Binder design against a DUF2203 domain-containing protein

The target is a bacterial DUF2203 domain-containing protein: MSKKRFTLTEARSLLPEVRRITAEASRTVDALVREIQSVSEDDSRRKALDREYAREVRTWAETIVALGCEVKGVFLVDFDNGQGYYCWKWPETDVDHFHGYEEGFGGRLRIN

Starting binder: MSERLKERLKRIIRLLKEAAKRGMGEDDFYEIFELALEIAKEEGDEDLFDEAIVLLARFFYRQ

Co-folded model of the target and the binder:
């Protein structure tokens, strides 16, 4: 329950569902970001737009965690394998990277 | 327990504001995001989580 572990094959098998969920969320988030960037920081609508953005990110993150994955950042997904994380970043088409538990997402290396 | 976790998240939000002034590495960003998500999820405090996400997004989109 609290510790889902993935083989590389399991992570790759789940990725289509992760990508579908993320693609849907990304369309809403991208639209909100464009709208946020089009108003000044003092605009009365800015607070509501920020809240909508955060809600979309939260909903996405909760959905991904419910699949057994971990979320490292906005549209950044980790699959715990017991040694570290197989990792994926939207819009990558496959799970092709890995990083250790103490190395951040930015230190990830290609699997070959 | 709940109030203790809320205090931790509020302190992280303050640190995010300070880090934005000094510059923040991408890995620092990801670590803070993960911690904020974990704390907010355990408490179910949507307001604190949303505030952390907004601060991270503002930093992210300013770059």
């Amino acid at each position: 329950m609290s510790k889902k572990r993935f083989t590389l094959t399991e992570a790759r098998s789940l990725l289509p569902e992760v990508r579908r969920i993320t693609a849907e969320a990304s369309r809403t988030v991208d639209a909100l970001v464009r709208e946020i960037q089009s108003v000044s920081e003092d605009d009365s609508r800015r607070k509501a737009l920020d809240r909508e953005y955060a809600r979309e990110v939260r909903t996405w993150a909760e959905t991904i965690v419910a699949l057994g994955c971990e979320v490292k950042g906005v549209f950044l997904v980790d699959f715990d394998n017991g040694q570290g994380y197989y990792c994926w970043k939207w819009p990558e088409t496959d799970v092709d990277h890995f990083h250790g538990y103490e190395e951040g997402f930015g230190g990830r290396l290609r699997i070959n | 327990m709940s109030e203790r976790l809320k205090e931790r998240l509020k302190r992280i939000i303050r640190l995010l504001k300070e880090a934005a002034k000094r510059g923040m590495g991408e890995d620092d960003f990801y670590e803070i995001f993960e911690l904020a998500l974990e704390i907010a999820k355990e408490e179910g405090d949507e307001d604190l989580f949303d505030e952390a996400i907004v601060l991270l997004a503002r930093f992210f989109y300013r770059q």

Every structure and effect described here is a prediction, and none rests on a binding measurement.

Variant 1. Y30R changes the binder's second helix. The starting design has no reliable pose, so no contacts can be assigned to Y30. The mutation is predicted to be advantageous, and this variant becomes the reference. The binder now docks with R30 against target K72, L76 and F105. Arginine's long side chain may suit this partly hydrophobic patch because it can pack there while its charge reaches water.

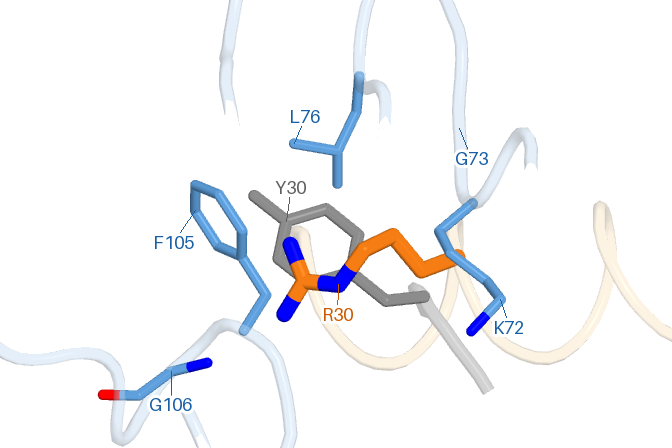
Y30R near target K72, L76 and F105, with the old side chain gray, the new one orange and target residues blue. These views use one predicted model apiece and draw its polar contacts as dashes; a bond that most other predictions lack is treated as absent in the text.

Variant 2. F33I replaces a binder ring that rests on target V57, V71, G73 and V74. The variant underperforms badly in silico and is dropped. No reliable pose remains. Glycine leaves room for a broad ring among these valines, and the shorter, branched isoleucine probably cannot fill that space.

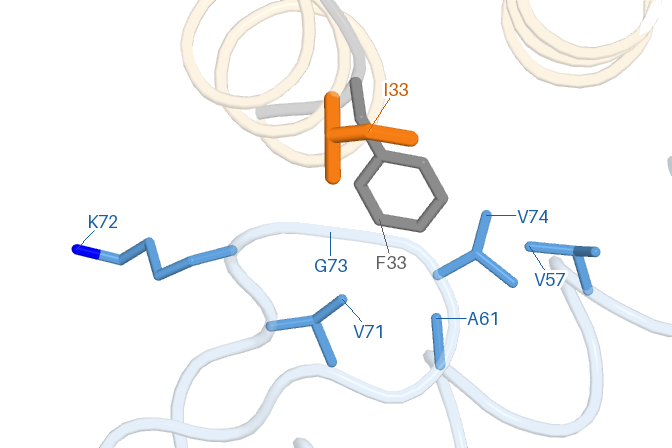
F33I with target V57, V71, G73 and V74.

Variant 3. E34A+E38Q removes two acids from the binder. E34 forms a salt bridge with target K72 but also lies near the like-charged target E70, while E38 has no steady partner. The pair is predicted to weaken binding and is not kept. The docking becomes uncertain. Losing the bridge may matter in this background, but the two mutations cannot be separated.

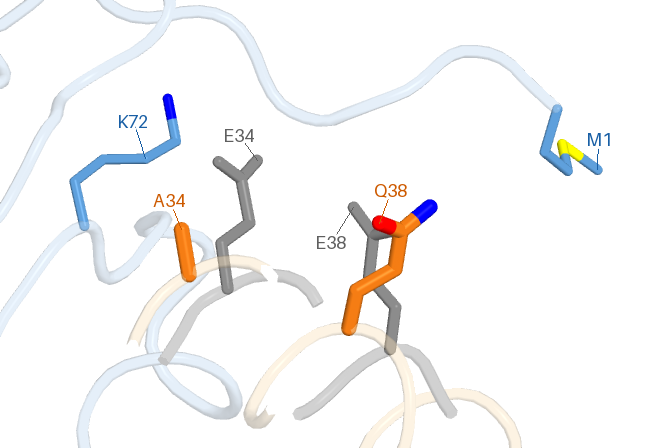
E34A+E38Q with target M1 and K72.

Variant 4. S2D+I13L alters two residues in the binder's first helix, neither in steady contact with the target. The pair is predicted to be tolerated, without clear gain, and the reference stands. The new side chains also stay off the interface, which probably explains the indifference.

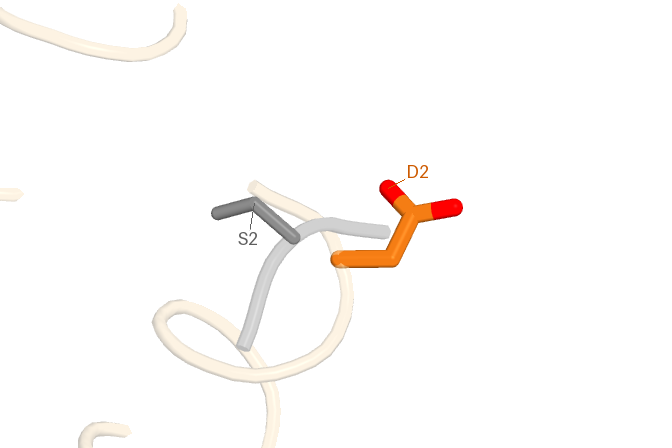
S2D, with no target residue near enough to draw.

Variant 5. E46A shortens a glutamate in the binder's third helix that forms a salt bridge with target R58 and sits close to target E62. The modelled interface improves, and the mutation is carried forward. A46 still packs against target R58. Relief of the repulsion from target E62 plausibly outweighs the lost bridge: a charge must be judged against all its neighbours.

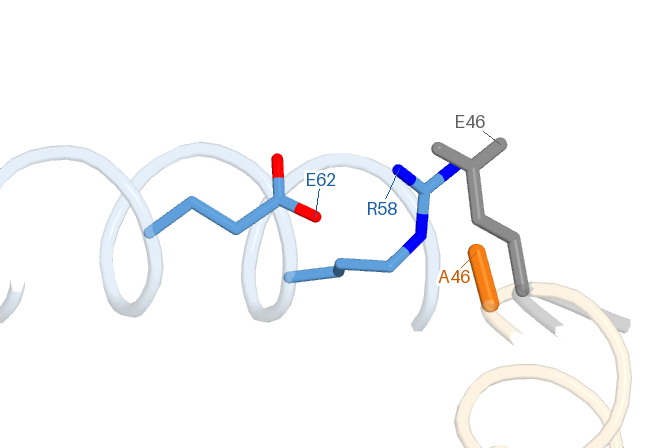
E46A with target R58 and E62.

Variant 6. E34A+R62N changes binder E34, which lies against target K72, and binder R62, which pairs with target E41 near the end of the chain. The combination is predicted to be severely damaging and is discarded. A34 only grazes target K72, and N62 makes little contact with target E41 or R46. The backbone of binder A57 also loses its hydrogen bond to target R46. The binder's end may have lost an anchor, though neither mutation is tested alone.

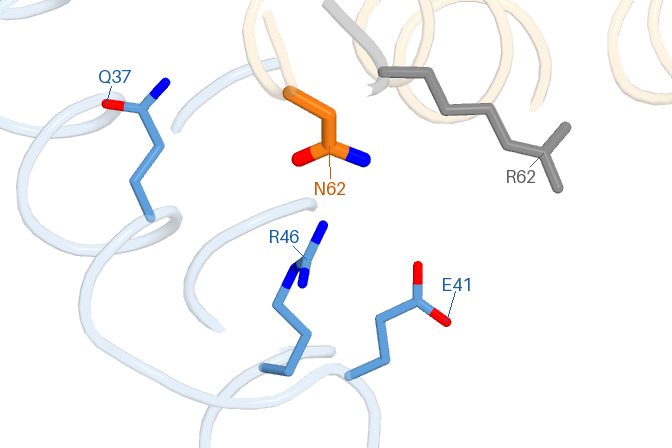
R62N with target Q37, E41 and R46, the old binder overlaid on the new pose.

Variant 7. E34A+A57L again trims the binder glutamate on target K72, and enlarges an alanine that touches target Y53 and hydrogen-bonds through its backbone to target R46. This variant outperforms the reference in silico and replaces it. L57 keeps both contacts and also reaches target D50, while A34 only brushes target K72. Binder E51 gains a salt bridge with target R51, although binder F33 and D50 lose some packing. Leucine's larger surface beside the tyrosine is a plausible source of the gain, but it is not isolated.

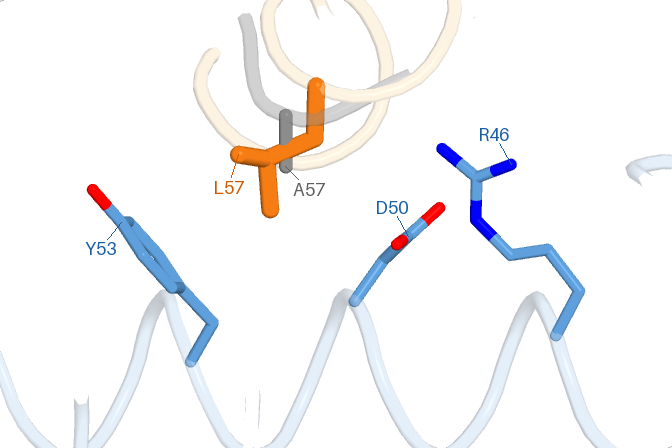
A57L with target R46, D50 and Y53.

Variant 8. R58L replaces a binder arginine that only skims target E41, R46 and D50. The variant is predicted to bind much worse, so the arginine stays. L58 packs on target R46, and the contacts alone do not explain so large a loss. A positive charge near two target acids may help even without close contact.

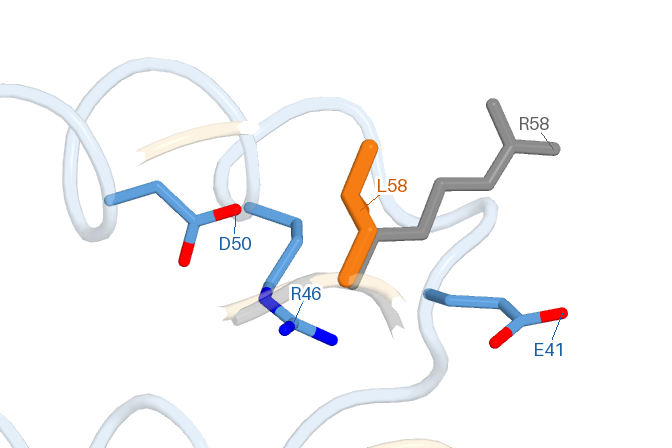
R58L with target E41, R46 and D50.

Variant 9. I53V takes one carbon from a binder side chain lying on target Y53 and A54. The modelled interface deteriorates sharply, and the reference is unchanged. V53 touches the same two residues, but binder L57 loses its backbone hydrogen bond to target R46, and binder Y61 leaves target I36. In this background, the smaller residue may unsettle the way the third helix sits.

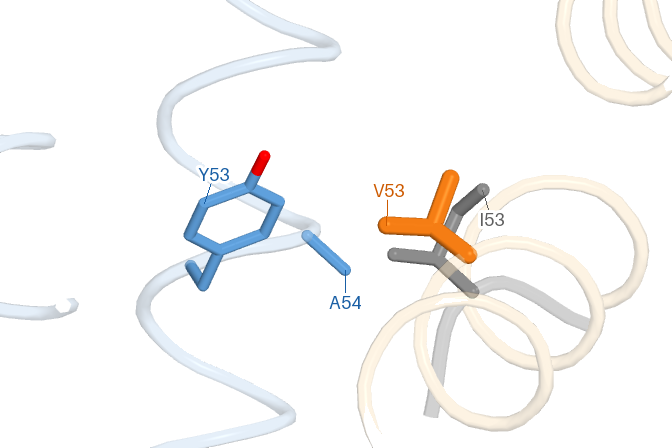
I53V with target Y53 and A54.

Variant 10. D27N+I53V+L56N combines the same trim over target Y53 and A54 with mutations at two binder positions that lack steady target contacts. Together they are predicted to strengthen binding, and all three enter the reference. The pose shifts. V53 now also reaches target V57, while N27 and N56 lightly touch target G106 and V74, respectively. Binder K41 gains target V65, binder D50 regains target R58, and binder L57 meets target I36. Binder F33 and L37 each give up a valine contact, and the bridge from binder E51 disappears. Valine at 53 seems to suit the shifted pose, so a mutation's value can depend on its companions.

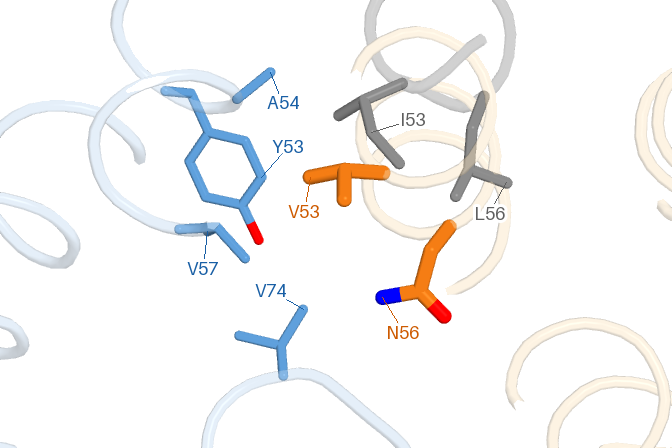
I53V and L56N with target Y53, A54, V57 and V74.

Variant 11. V54I enlarges a binder residue resting on target D50. Predicted binding is essentially unchanged, and valine is retained. I54 adds a contact with target A54, but this extra packing apparently contributes little.

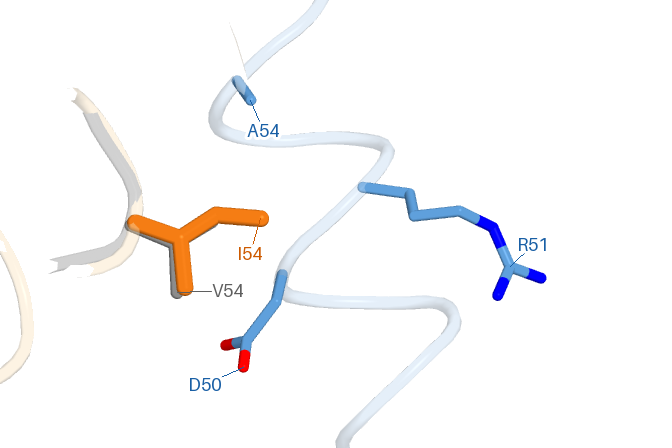
V54I with target D50, R51 and A54.

Variant 12. A19M+V54I pairs the same enlargement beside target D50 with a change at binder A19, a first-helix residue off the interface. The variant performs about as well as the reference in silico and is not adopted. M19 finds no steady partner, and I54 again touches target D50 and A54. Position 54 appears to accept either branched side chain.

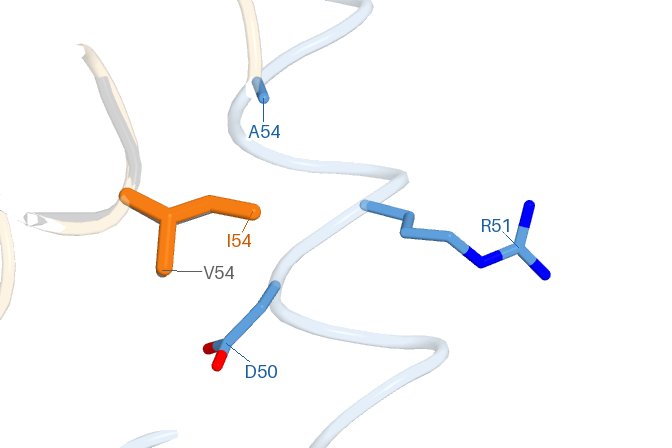
V54I with target D50, R51 and A54, in the variant that also carries A19M.

Variant 13. N27Y+D50Y+L57T changes three binder residues. N27 grazes target G106, D50 packs on target A54 and forms a salt bridge with target R58, and L57 lies against target I36 and Y53. The set is predicted to be highly damaging and is rejected. The binder no longer docks reliably. Removing a charge pair, shrinking a hydrophobic contact and adding two bulky rings could each contribute.

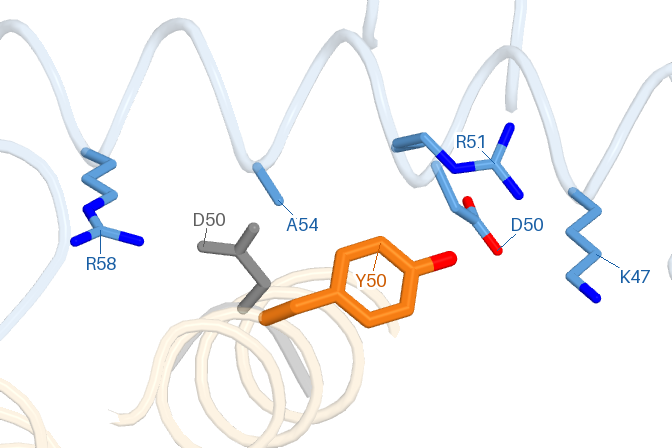
D50Y with target K47, D50, R51, A54 and R58.

Variant 14. V53A cuts back the binder side chain that spans target Y53, A54 and V57. The variant is predicted to bind worse, and V53 remains. A53 reaches only target A54, and binder D50 stops packing on target R58. Binder F49 gains contacts with target V57 and A61, but these do not compensate. Alanine is probably too small to cover this hydrophobic patch.

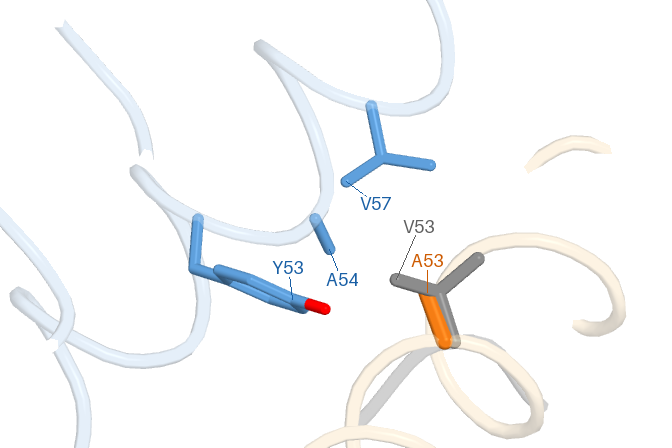
V53A with target Y53, A54 and V57.

Variant 15. M1G+R11A+E38Q+E42A changes four binder residues, none with a steady target contact. The modelled interface improves, and this variant becomes the reference. Q38 hydrogen-bonds to the backbone of target V71 and packs on target K72, while the other three stay off the interface. Binder L37 gains target G73, and binder F49 gains target A61. Unlike glutamate, glutamine can donate a hydrogen bond to this strand, which offers a likely explanation, although the credit belongs to the set. E38Q and E34A now coexist despite the result of variant 3, again suggesting that background matters.

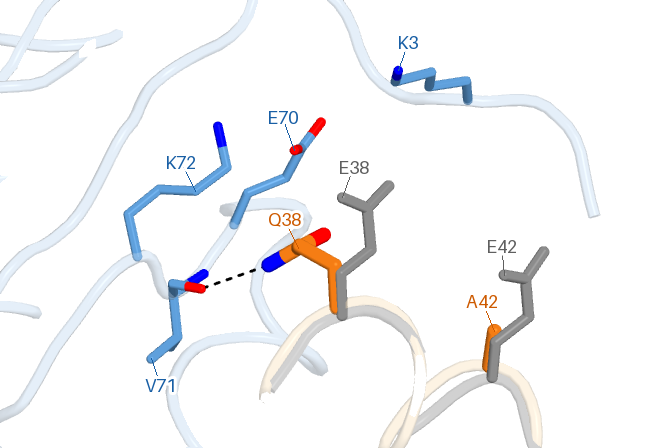
E38Q and E42A with target K3, E70, V71 and K72.

Variant 16. K6R+E31A changes binder K6, which is off the interface, and binder E31, which just brushes target E103. The pair is predicted to be tolerated but brings no clear advantage, and it is not kept. Neither new residue holds a target contact. Binder R30 comes near the like-charged target K89 and binder F49 loses target A61, with little apparent net effect.

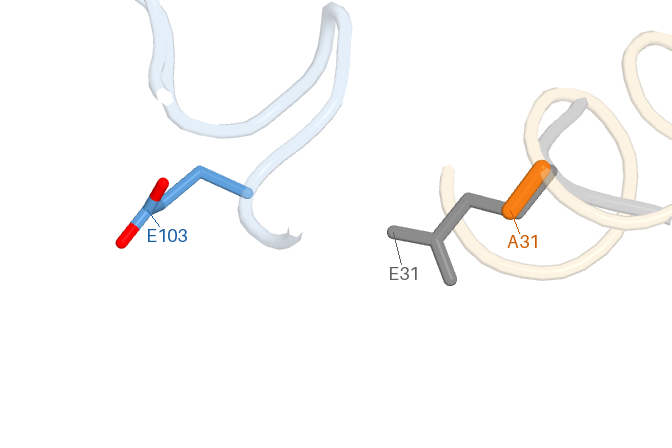
E31A with target E103.

The best design overall is variant 15, which has a confidently modelled interface and is predicted to bind far better than the start: GSERLKERLKAIIRLLKEAAKRGMGENDFREIFALALQIAKAEGDADLFDEAVVLNLRFFYRQ

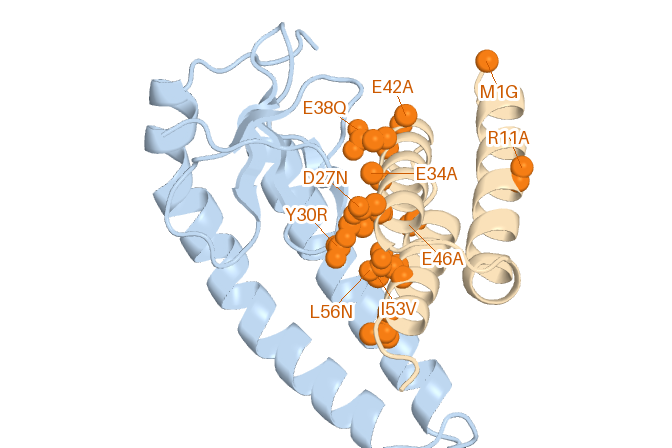
The final complex, with the target pale blue, the binder pale orange and side chains that differ from the start as orange spheres.

The predictions favor a binder that covers two neighbouring target surfaces. Against the strand and loop from target V71 to V74, they favor an aromatic ring at binder position 33, supported by L37. The best design also has a small residue at 34 and a hydrogen-bonding amide at 38, both introduced alongside other mutations. Arginine is preferred to tyrosine at binder position 30, although it is not among the final steady contacts.

Against the target's helices, the predictions favor hydrophobic side chains at binder positions 49, 53 and 57, covering target I36, Y53, A54, V57 and A61. Position 53 needs more than alanine, and the choice between valine and isoleucine depends on the background. Valine and isoleucine serve equally at 54. At the margins, binder K41 and Y61 rest on target V65 and V33. Two salt bridges complete the modelled interface: binder D50 with target R58, and binder R58 with target D50.

The predictions argue against glutamate at binder position 46 near target E62, isoleucine in place of binder F33, and leucine in place of binder R58. Changing binder D50 or R62 also calls for caution, though each was altered only in combination. The mutations tried in the binder's first helix create no steady target contacts, so the predicted interface is best tuned through the second and third helices.